# Designing a minibinder against a gammaproteobacterial protein tyrosine phosphatase

An arginine near the end of a helix marks this site on the target, a protein tyrosine phosphatase from Gammaproteobacteria. The 93-residue starting binder touches both its side chain and its backbone, and pairs with a nearby target strand.

Target: MEKPMGGVYLDGEIAHLKSLGITLVVSLLDELNTQALGLMLEDMVCRSHDVAFIHTPVRDRSAPSSSQDFIDAVVATYDHVVGGGLGVAHCWAGIGRTGLFAGSLLVRHGKEPHAAFRQVAKARGEPVPDTREQVDWLLAHQQVLQQN

Starting binder: QPVREVDRVLDGEEWRITRVGNYIFLRLPAPGGIQIIQALRLPDEELAEALFAEIAAASKIAEVRRLRRELRDQGRARPYLIFRDLRADEADQ

This is the structural model for those sequences.
């Protein structure tokens, strides 16, 4: 049986990520999946290990329902990473939503959106993003992501 | 505890594949930029070592993708995307 990520195992999982040098955890899970995976205490457990935590829920296969909240999370993650930190992003499916987040991070860093998606796709070995809605969202927000 | 690492060329791209305990990291070069690293968490070091050996022997990214999908579908691998700034690494030399 596979070891679960959350619940009684959450403290050990975060401690392990910290031991690998992770300094920031970003969750893209919605509330239902957060509860189902036993991750309701992820923020508190991260803080107990001196790991920063950001939660920006996104529905599966969708663009963010709040563009500003998502952009704020991307900017905060970008600032953490360029400041020398090591960030990790997760969601249950692990494909489309993390791909859009990663692509947004690269656009913040100066890449054109299609080039950003190509870099993420190469790194994952999987097509990115999942949907045209996600492509359109990143194209529409390039200028905002590339502002200070 | 042993760290294992190998450089591979998959579909014309240079990759660095690293095993640390029950994690496998797949890294592409990103000079002067934000590196995106795929990490796979496995349930134990034995499975991680077996997967590392298969990835190290792979000649195409499609083989790596199939292995990951199979383990994920069985609930035995958890993927993460990791972000780092390679410029920060240069400062630590």
């Amino acid at each position: 049986m596979e070891k679960p990520m959350g619940g009684v195992y959450l403290d050990g999982e975060i401690a392990h990520l910290k031991s690998l040098g992770i300094t920031l955890v970003v969750s893209l899970l919605d509330e239902l999946n957060t509860q189902a995976l036993g991750l309701m205490l992820e923020d508190m457990v991260c803080r107990s290990h001196d790991v920063a935590f950001i939660h920006t829920p996104v529905r599966d296969r969708s663009a963010p329902s709040s563009s500003q909240d998502f952009i704020d999370a991307v900017v905060a993650t970008y600032d953490h990473v360029v400041g020398g930190g090591l960030g990790v992003a997760h969601c249950w499916a692990g494909i489309g939503r993390t791909g859009l987040f990663a692509g947004s991070l690269l656009v913040r860093h100066g890449k054109e959106p299609h080039a950003a998606f190509r870099q993420v796709a190469k790194a994952r070995g999987e097509p990115v993003p999942d949907t045209r809605e996600q492509v359109d969202w990143l194209l529409a927000h390039q200028q905002v992501l590339q502002q200070n | 505890q042993p760290v294992r690492e190998v450089d591979r060329v998959l579909d014309g791209e240079e990759w660095r594949i690293t095993r640390v305990g029950n994690y496998i990291f797949l890294r592409l070069p990103a000079p002067g930029g934000i590196q995106i690293i795929q990490a796979l968490r496995l349930p134990d070091e034995e499975l991680a070592e077996a997967l590392f050996a298969e990835i190290a022997a792979a000649s195409k990214i499609a083989e790596v993708r199939r292995l990951r999908r199979e383990l994920r579908d069985q609930g035995r691998a958890r993927p993460y995307l990791i972000f780092r700034d390679l410029r920060a690494d240069e400062a630590d030399q």

All structures and outcomes here are computed, with the interface judged in predicted complexes, and nothing is measured. Each variant is compared with the template, the best design so far. Substituted residues always belong to the binder.

## The Leu20 patch and the paired strands

Adding Val20Ala/Arg76Ala should make binding weaker. Val20, on binder strand 2, rests against target Leu20, which alanine hardly reaches. Loop residue 76 loses only a glancing touch on target Glu2, so reduced hydrophobic contact is the likelier cause.

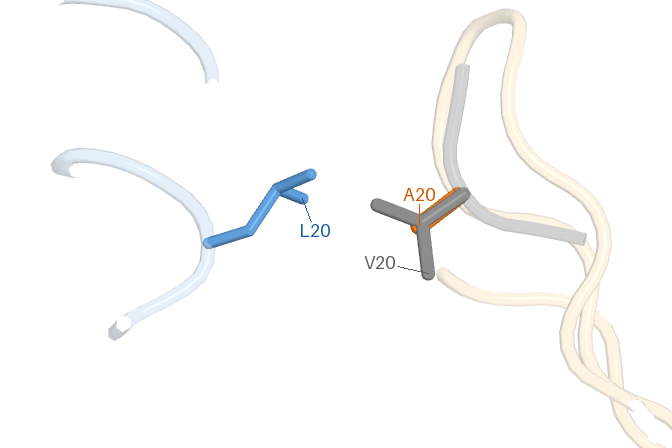
Val20Ala beside target Leu20, with the old side chain gray, the new one orange and target residues blue. Only one of the repeated predictions is pictured each time, with dashes for its possible hydrogen bonds; only those that persist from model to model count as bonds in the text.

Per the model, Phe83Trp/Ala88Leu probably lowers affinity sharply. Phe83, on binder strand 5, hydrogen-bonds through its backbone to target Gly87 and sits among target Ala89, Phe101, Ala102 and Leu105. Loop residue Ala88 is peripheral. Tryptophan may be too bulky, but no reliable complex emerges to check.

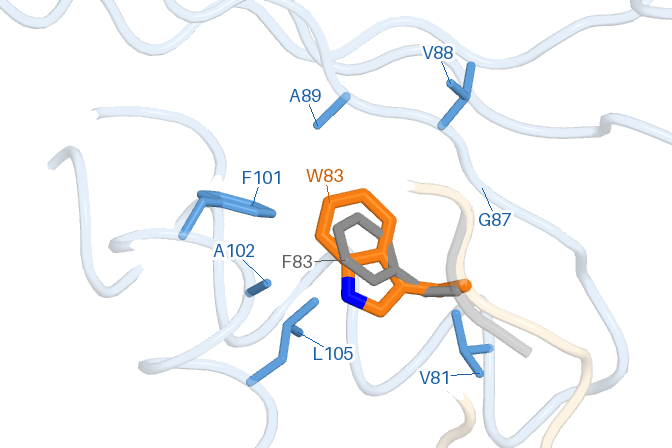
Phe83Trp with target Phe101, Ala102 and Leu105.

The Pro43Tyr/Leu81Met/Arg84Phe variant, modelled with the target, is seemingly a much weaker binder. On binder strand 5, Leu81 touches target Thr98 and Arg124, and Arg84 lies against target Leu86. Loop residue Pro43 has no lasting contact. The variant cannot be placed with confidence, leaving the cause unresolved.

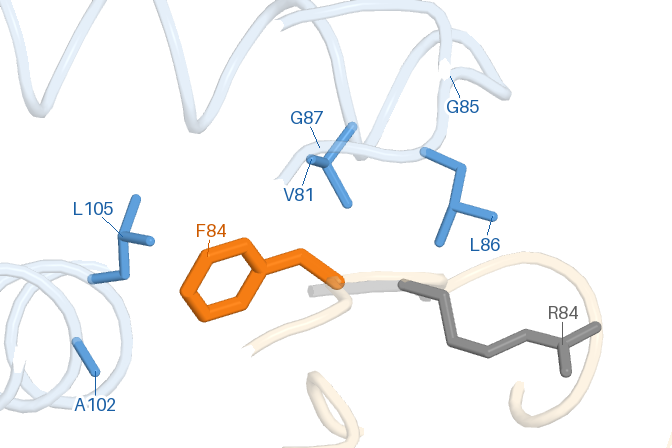
Arg84Phe near target Gly85, Leu86 and Gly87.

## Around target Lys122

With Glu13Asp/Arg72Ser, predicted binding rises. On binder strand 2, the shorter aspartate keeps the salt bridge to target Lys122 and now nestles against it too. Position 72, in helix 2, stays off the interface, while binder Arg68 settles against target Glu126. This variant becomes the template.

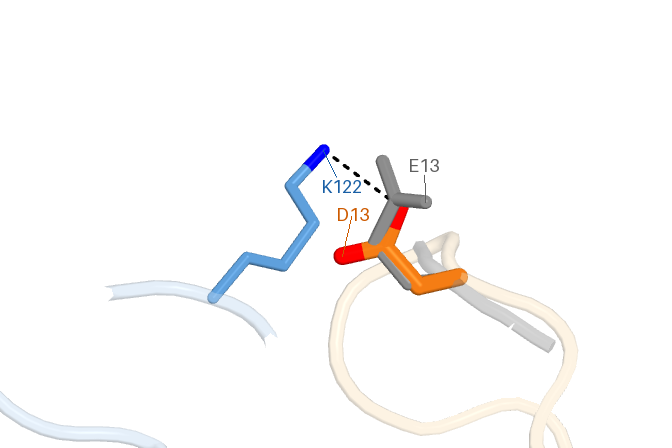
Glu13Asp beside target Lys122.

Adding Leu28Glu/Ile36Val/Arg68Ile should weaken binding. Glu28, in a binder loop, adds a salt bridge to target Lys122, but the smaller Val36 on strand 4 loses target Val120. Ile68 gives up arginine's salt bridge to target Glu126 and hydrogen bond to the target Arg124 backbone. These losses plausibly outweigh the gain.

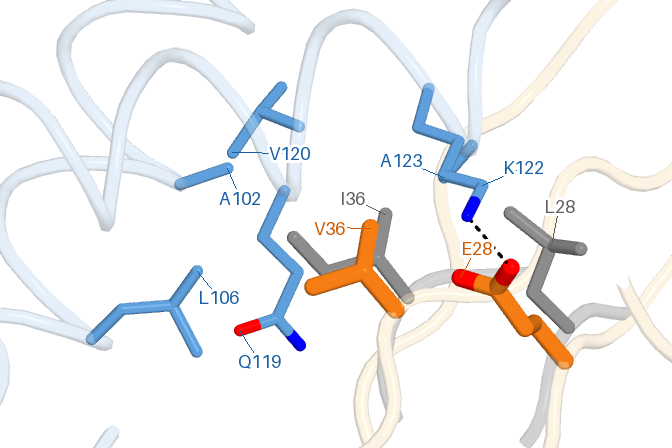
Ile36Val and Leu28Glu near target Leu106, Val120 and Lys122.

Per the model, Phe25Tyr/Leu28Ala probably cuts affinity substantially. Ala28 still touches target Lys122, but Tyr25, on binder strand 3, only grazes target Leu20, where phenylalanine sat firmly. A hydroxyl may suit that greasy patch poorly.

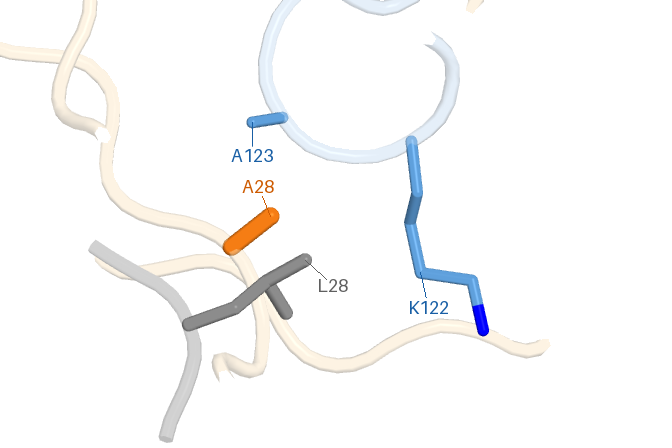
Leu28Ala beside target Lys122 and Ala123.

The modelled Asp13Glu/Gly75Ala variant looks like a far weaker binder. Binder Glu13 keeps the contacts with target Lys122, and loop residue 75 merely stops brushing target Glu2, which explains little. Elsewhere, binder Gln38 loses its hydrogen bonds to the backbone of target Ala123 and Arg124, which may matter more.

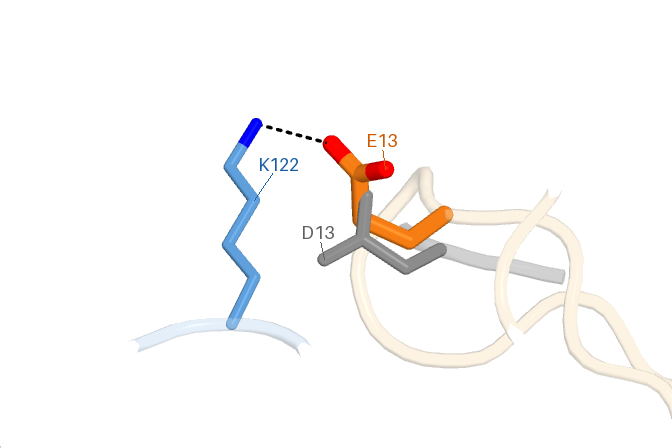
Asp13Glu beside target Lys122.

## The hydrophobic center and its borders

With Leu81Trp/Phe83Met, predicted binding drops steeply. Binder Trp81 loses leucine's backbone pairing with target Ala89 and its contact with Thr98, lying instead against target Met1, Ala123 and Arg124. Binder Met83 no longer reaches target Ala89 or Phe101. Both side chains seem to fit less well.

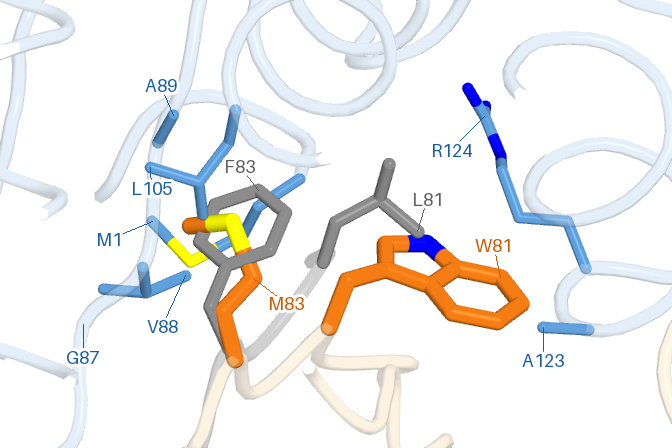
Phe83Met and Leu81Trp near target Ala89, Leu105 and Arg124.

Adding Trp15Glu/Arg69Asn should make binding much weaker. Trp15, on binder strand 2, covers target Lys122 and Ala123, whereas glutamate finds no stable partner. In helix 2, Asn69 trades a salt bridge with target Glu126 for a hydrogen bond. Lost packing and lost charge pairing could both contribute.

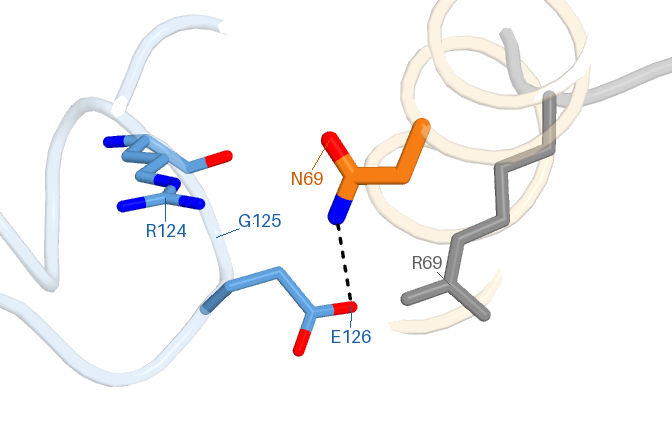
Arg69Asn near target Gly125 and Glu126.

Per the model, Tyr23Glu/Ala30Met/Arg65Glu probably lowers affinity greatly. Glu23, on binder strand 3, hydrogen-bonds to target His16 but loses tyrosine's contact with Leu20. Glu65, in helix 2, drops the hydrogen bond to target Gly125 and puts negative charge beside Glu126, presumably causing repulsion. Loop residue Met30 leans more fully on target Gln119, apparently without compensating.

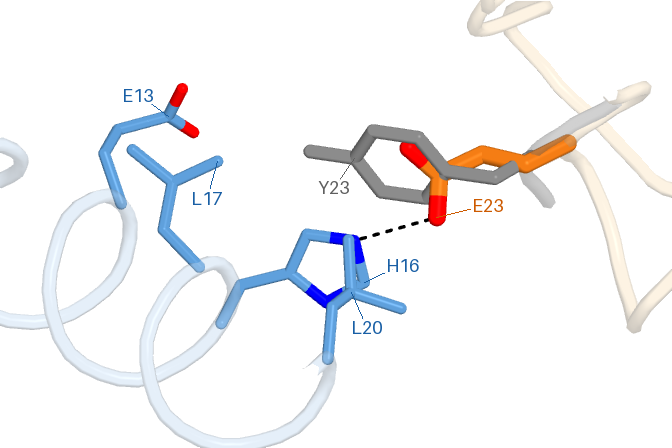
Tyr23Glu near target His16, Leu17 and Leu20.

The Tyr23Met/Phe83Leu variant, in the modelled complex, is seemingly far weaker. Binder Met23 keeps target Leu20 but loses His16. Binder Leu83 retains its backbone pairing, yet its side chain reaches only target Leu105. Hydrophobicity alone seems insufficient, and aromatic size and shape may matter.

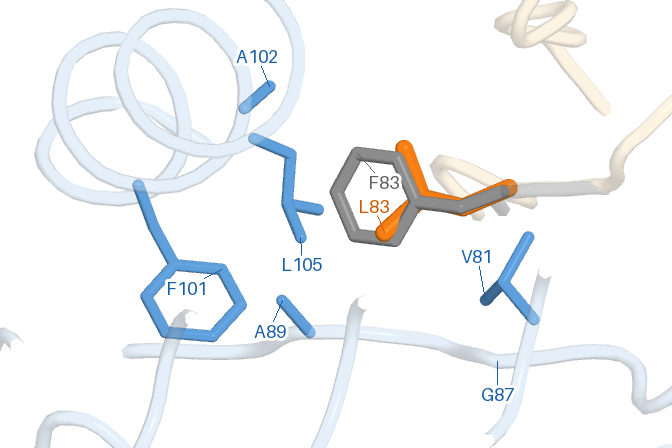
Phe83Leu near target Phe101, Ala102 and Leu105.

## Around target Arg124

With Ala39Met/Ile61Arg/Pro79Glu, predicted binding rises. Glu79, on binder strand 5, forms a salt bridge with target Arg124, where proline had no lasting contact. Arg61, in helix 2, stays against target Gly125 and adds a hydrogen bond to the Ala123 backbone. Met39, on strand 4, only skims target Leu17 and Leu20. The new polar contacts are a plausible explanation, and all three substitutions enter the template.

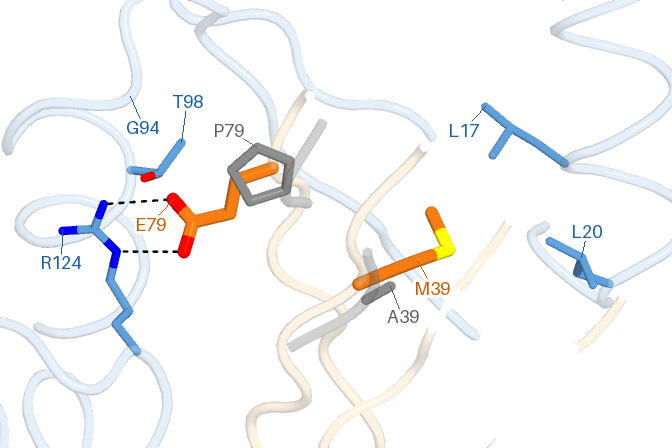
Pro79Glu and Ala39Met with target Arg124, Leu17 and Leu20.

Adding Arg41Thr/Arg65Tyr should weaken binding greatly. Thr41, on binder strand 4, loses arginine's salt bridge to target Glu13 and hydrogen bond to the Lys3 backbone. Binder Tyr65 shifts its hydrogen bond from target Gly125 to Lys122 and leaves Glu126. Each substitution removes positive charge near a target glutamate, which is probably costly.

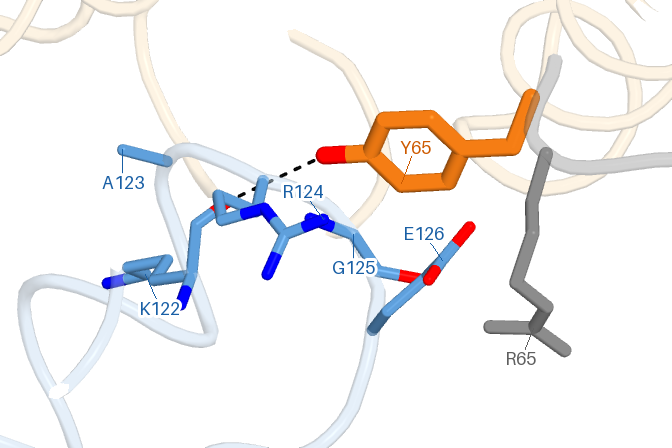
Arg65Tyr along target Lys122 through Glu126.

## Binder strand 5 and the outer contacts

Per the model, Leu28Pro/Ile82Val probably boosts affinity. Binder Pro28 contacts target Ala123 in place of Lys122, while binder Val82, on strand 5, keeps target Leu86 and Val88 but loses Ile22. Proline might stiffen the loop, though the contacts alone do not explain the gain. Both substitutions carry forward.

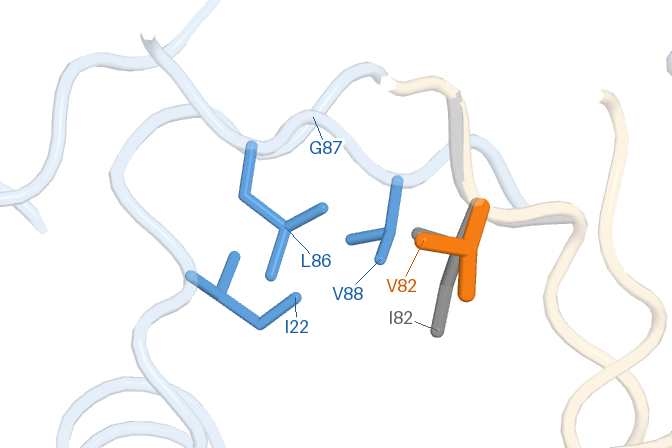
Ile82Val near target Ile22, Leu86 and Val88.

The modelled Arg78Gln/Asp92Asn variant appears to bind about equally well. Position 78, on binder strand 5, lets go of target Trp92, as does binder Tyr80, while binder loop residue 92 stays clear of the target. The tryptophan contact seems dispensable, and the template stays.

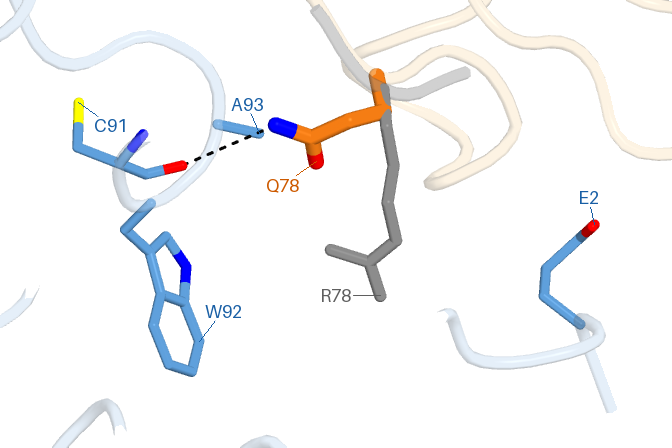
Arg78Gln near target Trp92.

With Ile24Val/Arg78Gln/Tyr80Gln, predicted binding holds roughly steady. Binder Gln80 keeps target Val88 and His90 but loses Glu13, Leu17 and Trp92. Binder Gln78 moves to target Met1, and position 24, on strand 3, remains out of contact. New bonds from binder Gly75 and Arg76 to target Glu2 may offset the losses. The template is unchanged.

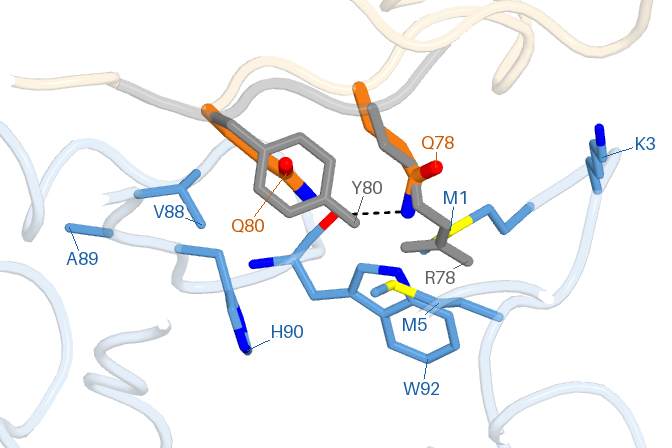
Tyr80Gln and Arg78Gln near target Met1, Val88, His90 and Trp92.

## What this target wants

The best design carries Glu13Asp/Leu28Pro/Ala39Met/Ile61Arg/Arg72Ser/Pro79Glu/Ile82Val. Its interface is modelled confidently, and it is predicted to bind far better than the starting binder.

Best design: QPVREVDRVLDGDEWRITRVGNYIFLRPPAPGGIQIIQMLRLPDEELAEALFAEIAAASKRAEVRRLRRELSDQGRAREYLVFRDLRADEADQ

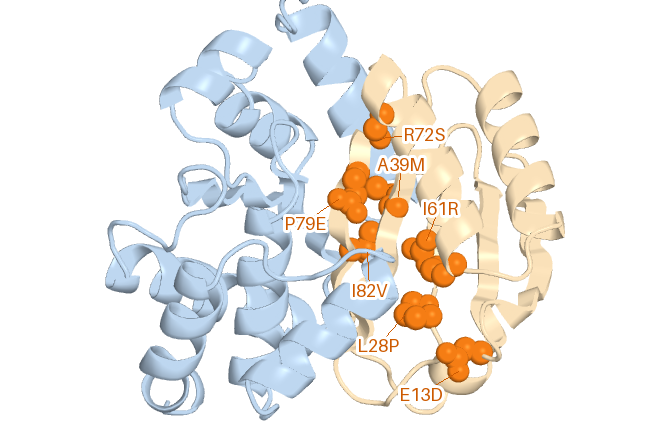
The whole final complex, with the target pale blue, the binder pale orange and side chains that differ from the start as orange spheres.

Every variant combines substitutions, so individual preferences are inferences. The predictions favor binder strand 5 pairing with target Gly87 and Ala89, with Leu81 against target Thr98 and Phe83 against target Phe101, Ala102 and Leu105. They also favor nonpolar coverage: binder Val20, Tyr23 and Phe25 over target Leu20, and binder Trp15, Pro28 and Ile36 around target Ala123.

At the rim, they favor complementary charges, with binder Asp13 facing target Lys122, binder Glu79 facing target Arg124, and binder Arg41 facing target Glu13. Binder arginines 61, 65, 68 and 69 suit the backbone carbonyls and acidic side chain of target Ala123 through Glu126.

Binder positions 78 and 80 look more forgiving. The predictions argue against replacing Leu81 or Phe83, stripping the aromatics at binder positions 15 and 23, or placing an acid beside target Glu126.